Student: The target is an Sm domain-containing protein from Debaryomycetaceae: MTGLSPESLISAQMHVTITDCRNFDGILTAIDPFGNLLLSETYEISKDKFDDSKVHQRKIGLVSIPRSTIKSIKVDKRTHERIFKS
The starting nanobody, numbered sequentially, is: QVQLQESGGGLVQPGGSLRLSCAASGFTSVFDIVGWFRQAPGKEREFVAASPWLVEASNYADSVKGRFTISTDNAKNTVYLQMNSLNSGDTAVYYCAAMPFSRKGYRSPAAYDYWGQGTQVTVSS
How does it sit?

Tutor: Every structure and outcome here is a computed prediction, not a laboratory measurement. In CDR1, binder F31 rests against target L9, M14, L28, I31 and L37. In CDR2, binder L54 and E56 form backbone hydrogen bonds with target strand residue I73, while P52, A57 and N59 meet target F84. In CDR3, F101 covers target L4, S5, P6, L9 and I83.

Student: Does the first round, F27W+S51A+L54I+K104R, make a better binder?

Tutor: No, a far poorer one is predicted, with no reliable pose. Binder F27, S51 and K104 only grazed the target, whereas L54 lay against target I70. Branching near the backbone might disturb its pairing with I73, but no replacement is isolated.

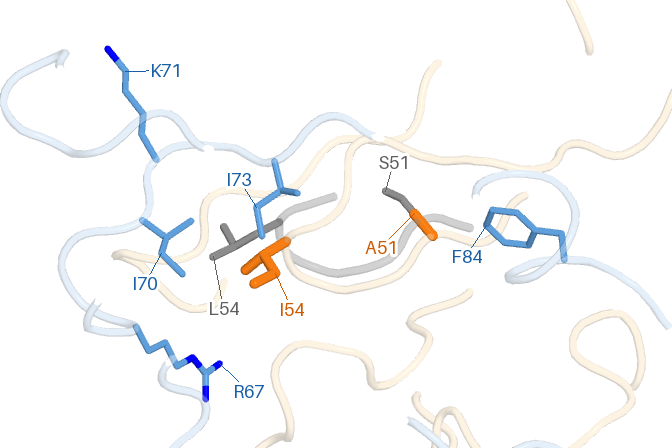
Binder L54I and S51A near target I70, I73 and F84, with old side chains gray, new ones orange and target residues blue. Dashes in these pictures mark polar contacts in a single prediction; the description keeps to bonds found in a majority of the models.

Student: How does V55S fare against the incumbent, still the starting design?

Tutor: It fares far worse in the prediction, and its placement becomes uncertain. Binder V55 sat against target I73 and V75; small, polar serine probably cannot supply that hydrophobic contact.

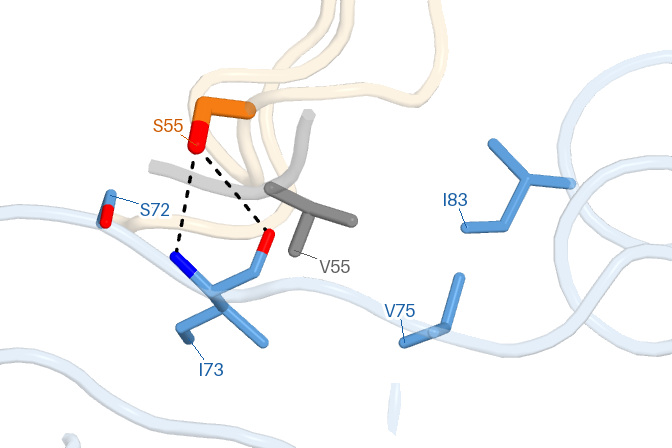
Binder V55S beside target I73 and V75.

Student: Is S102T+K104R better, worse or the same?

Tutor: Predicted better, so it becomes the incumbent. Both CDR3 positions previously just brushed the target. Now T102 lies against target L4 and S5, and R104 against S86. The larger side chains may reach further, though their shares are unknown.

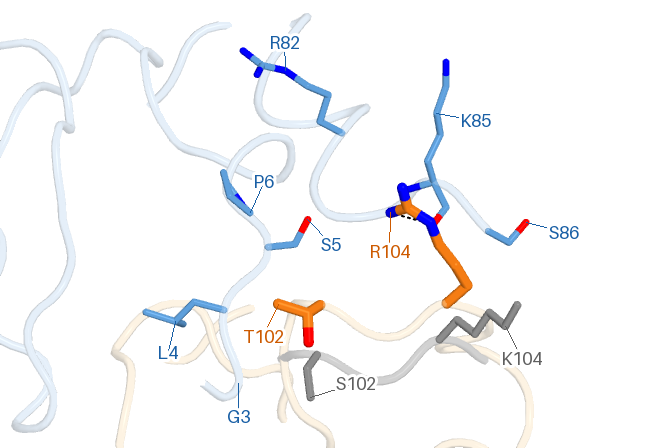
Binder S102T and K104R near target L4, S5 and S86.

Student: Any benefit from W53R?

Tutor: Yes, a predicted benefit, and it is kept. The contacts don't readily explain it: tryptophan skimmed target R67, and arginine puts a like charge nearby. Binder Y106 gains a hydrogen bond to target F84's backbone, but E56 loses target S72 and T102 loses target L4.

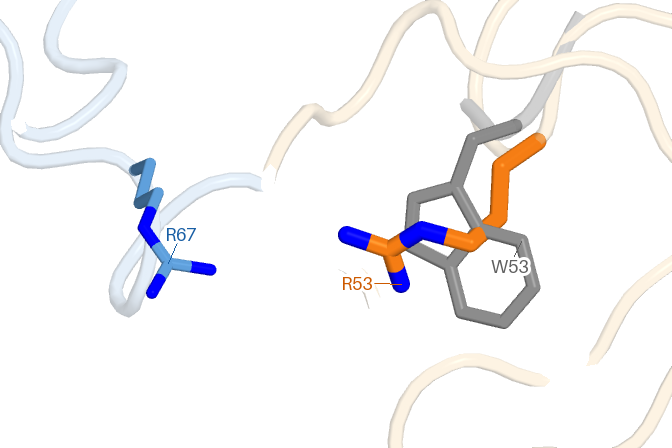
Binder W53R beside target R67.

Student: What is the verdict on V30D+F31N+S51Y+N59K?

Tutor: Strongly unfavourable; predicted binding falls and no dependable pose emerges. Binder V30 touched target I70, and F31 filled a hydrophobic patch, so polar replacements plausibly suit neither. Tyrosine at 51 and lysine at 59, both near target F84 before replacement, could also contribute.

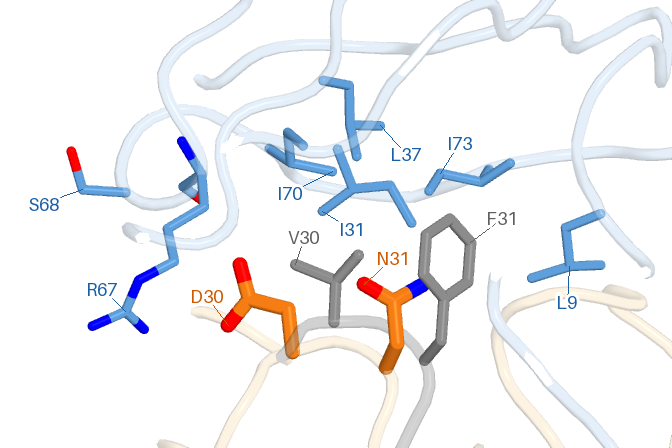
Binder F31N and V30D laid onto the earlier pose, near target L9, I31, L37 and I70.

Student: Does A50T+F101S bind better than the incumbent?

Tutor: No, it is modelled as far poorer. Binder T50 presses closer to target F84, but S101 only grazes target G3, where phenylalanine covered L4, S5, P6 and L9. Hydrogen bonds to target R67 and I70 also disappear. Losing the hydrophobic cover is a plausible cause.

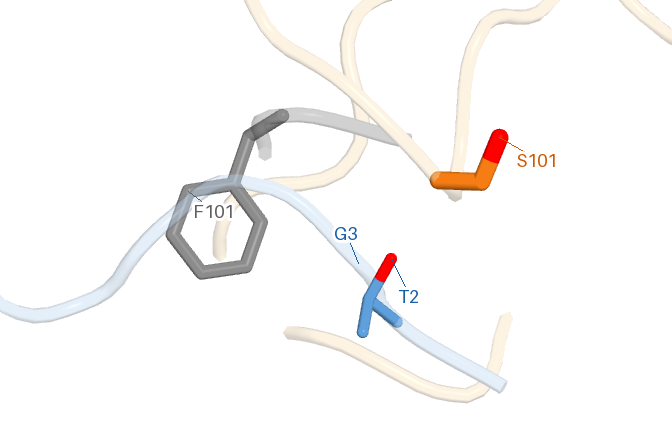
Binder F101S near target T2 and G3, with the old binder laid onto the new pose.

Student: How does S29G+L54N+F101L+S108L fare?

Tutor: It fares better in the model and becomes the incumbent. Binder G29 now brushes target R67, N54 preserves leucine's contacts with target I70 and I73, and L101 retains only target L9. Position 108 makes no lasting contact either way. Elsewhere, binder V30 gains target I31 and E56 regains target S72, while framework N74 loses its bond to target I70. No single replacement can take the credit.

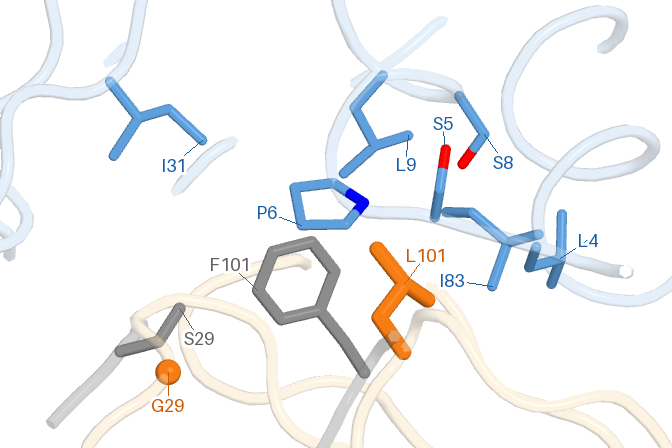
Binder F101L and S29G with target L4, P6, L9 and I31.

Student: Is F31D better, worse or the same?

Tutor: Far worse by prediction, without a trustworthy pose. Binder F31 contacted target L9, M14, L28, I31, L37 and I73. Aspartate would shed water to bury its charge among these nonpolar groups, probably at a heavy cost.

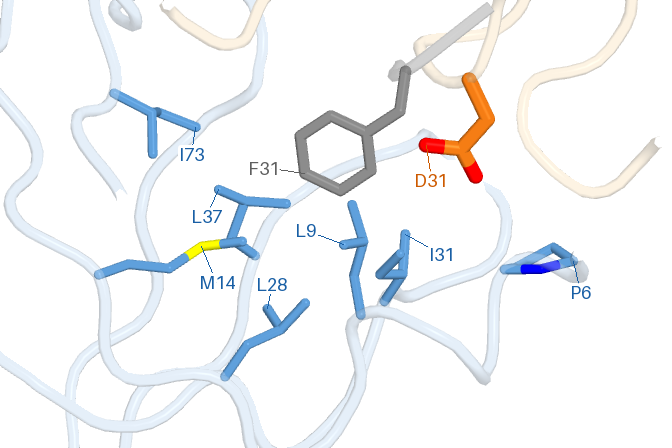
Binder F31D laid onto the earlier pose, among target L9, M14, L28, I31 and L37.

Student: Any benefit from S58M?

Tutor: No predicted benefit or harm, so S58 stays. Either residue hydrogen-bonds to target H80 through its own backbone, which may explain why the side chain matters little.

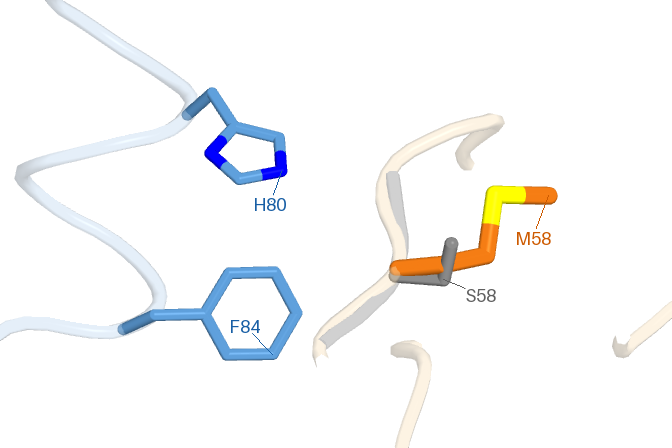
Binder S58M near target H80 and F84.

Student: What verdict does V30L+N54Q get?

Tutor: Very unfavourable; expected binding drops. Binder L30 keeps target I31 and R67 but loses L37; Q54 keeps the backbone pairing but loses target I70. Although binder L101 gains target I83, F31 loses target M14 and L37, and T28 loses its bond to target R67. The longer side chains may push F31 partly off its patch.

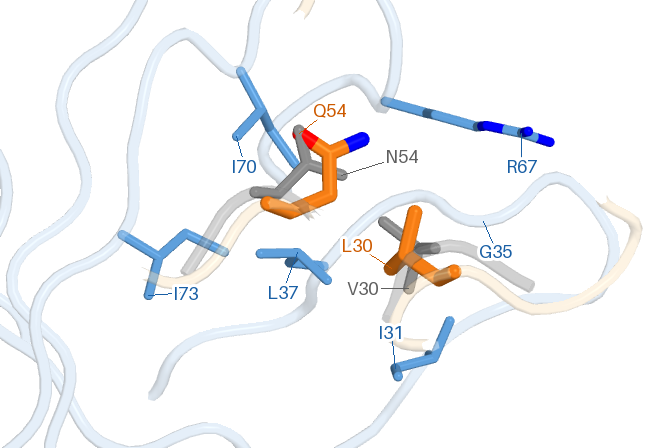
Binder V30L and N54Q near target I31, L37, I70 and I73.

Student: Does F31R make a better binder?

Tutor: No, a far poorer one is predicted, with uncertain placement. Arginine is large, but its charged tip seems no more suited than aspartate to the patch phenylalanine fills.

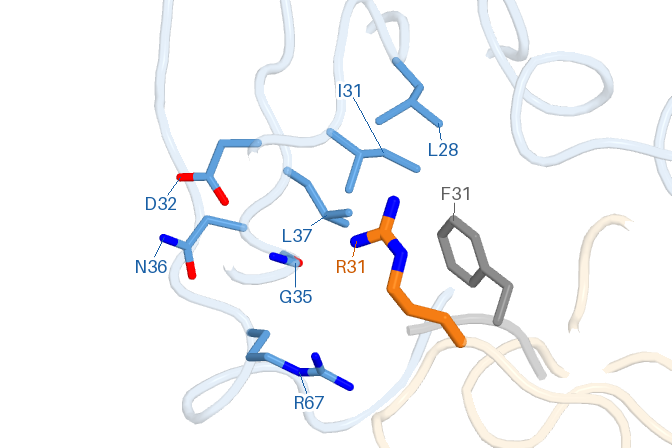
Binder F31R laid onto the earlier pose, near target L28, I31, D32 and L37.

Student: How does F31L fare?

Tutor: It fares far worse in the model. Leucine keeps target L9 and I31 but misses M14, L28, L37 and I73, and binder E56 loses its hydrogen bond to target S72. Hydrophobicity alone seems insufficient; the ring's size and shape probably matter too.

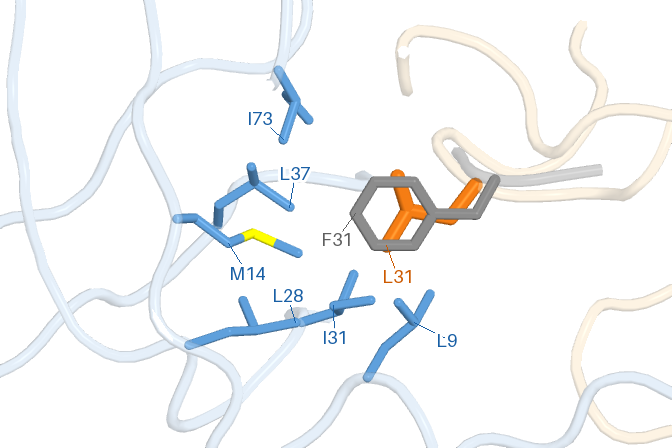
Binder F31L among target L9, M14, L28, I31, L37 and I73.

Student: Is E56Y+S58L+R103V+R104T better, worse or the same?

Tutor: Predicted far worse, with no convincing pose. Binder E56 hydrogen-bonded to target S72 and lay against K74, where a negative charge should be welcome. S58 bonded through its backbone, R103 had no stable contact and R104 skimmed the target. That makes E56Y a suspect, though unproven.

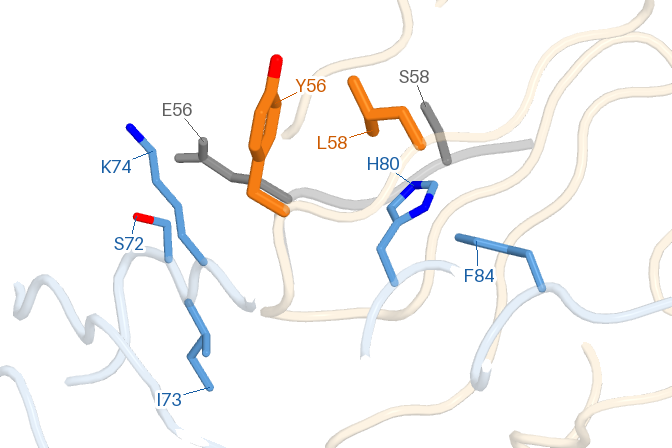
Binder E56Y and S58L near target S72, K74 and H80.

Student: Any benefit from F31Y+R103N?

Tutor: None. It is a large predicted liability, and the pose is unresolved. Binder R103 had no persistent contact, so I suspect tyrosine's hydroxyl fits poorly in F31's nonpolar patch, though the pair is not separated.

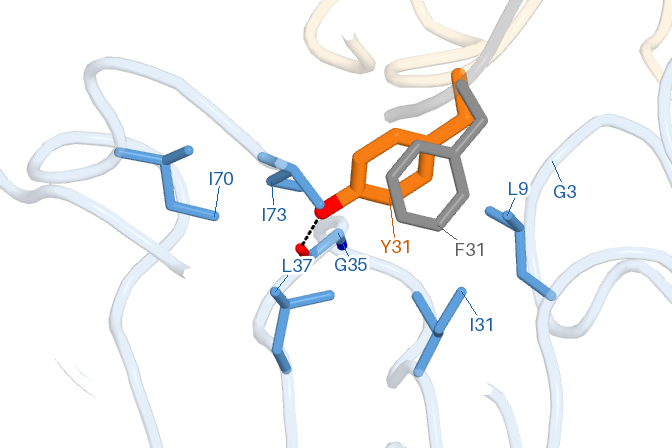
Binder F31Y near target L9, I31, L37 and I73.

Student: What is the verdict on T102F+R104N?

Tutor: Neutral; predicted binding is about flat, and the incumbent stays. Binder 102 trades a light touch on target T2 for light touches on S8 and L9, while 104 gives up its faint contacts with target M1 and S86. Binder V30 loses target I31 and A57 loses target F84. Both replaced positions look peripheral by now.

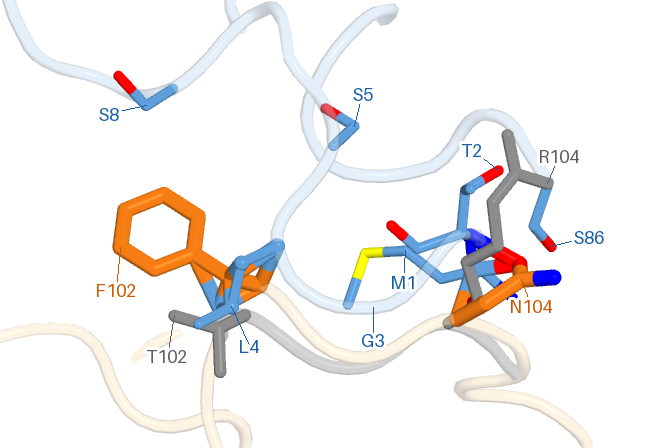
Binder T102F and R104N near target M1, T2, S8 and S86.

Student: Does G29P+A57S make a better binder?

Tutor: No, a poorer one is predicted. Binder P29 gains a backbone hydrogen bond to target R67, and S57 bonds to target H80, but alanine's packing against H80 and F84 goes. Binder T28 and N74 gain bonds, while N74 loses another and S58 and Y106 lose theirs to target H80 and F84. The new bonds apparently fail to repay those losses.

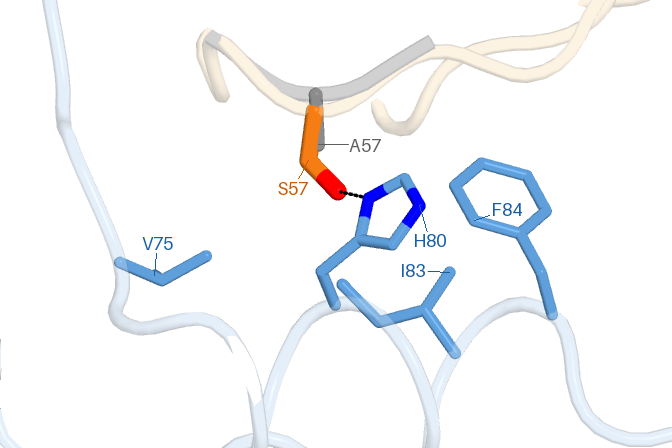
Binder A57S near target H80, I83 and F84.

Student: Which design is best overall?

Tutor: The one from round seven, carrying S29G+W53R+L54N+F101L+S102T+K104R+S108L. It is predicted to bind far better than the start, with a confidently modelled interface: QVQLQESGGGLVQPGGSLRLSCAASGFTGVFDIVGWFRQAPGKEREFVAASPRNVEASNYADSVKGRFTISTDNAKNTVYLQMNSLNSGDTAVYYCAAMPLTRRGYRLPAAYDYWGQGTQVTVSS

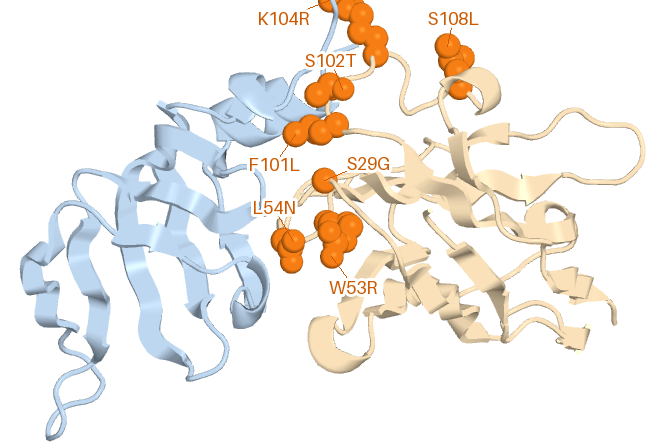
The whole final complex, target pale blue and binder pale orange, with side chains that differ from the start as orange spheres.

Student: What does this target want from a binder?

Tutor: The predictions favour phenylalanine at binder 31, filling the patch around target L9, M14, L28, I31, L37 and I73, with compact valine beside it at 30. They favour CDR2 backbone pairing with target I73 through positions 54 and 56, with hydrophobic V55 against target V75 and glutamate at 56 by target S72 and K74. Binder P52, A57, N59 and Y106 surround target F84, and leucine appears sufficient at 101 to cover target L9. Positions 58, 102 and 104 look more tolerant.

They disfavour charge or leucine at 31 and serine at 55. Less certainly, since these came in combinations, they argue against tyrosine or asparagine at 31, serine at 101, lengthening V30 and N54 together, and trading nonpolar packing for hydrogen bonds.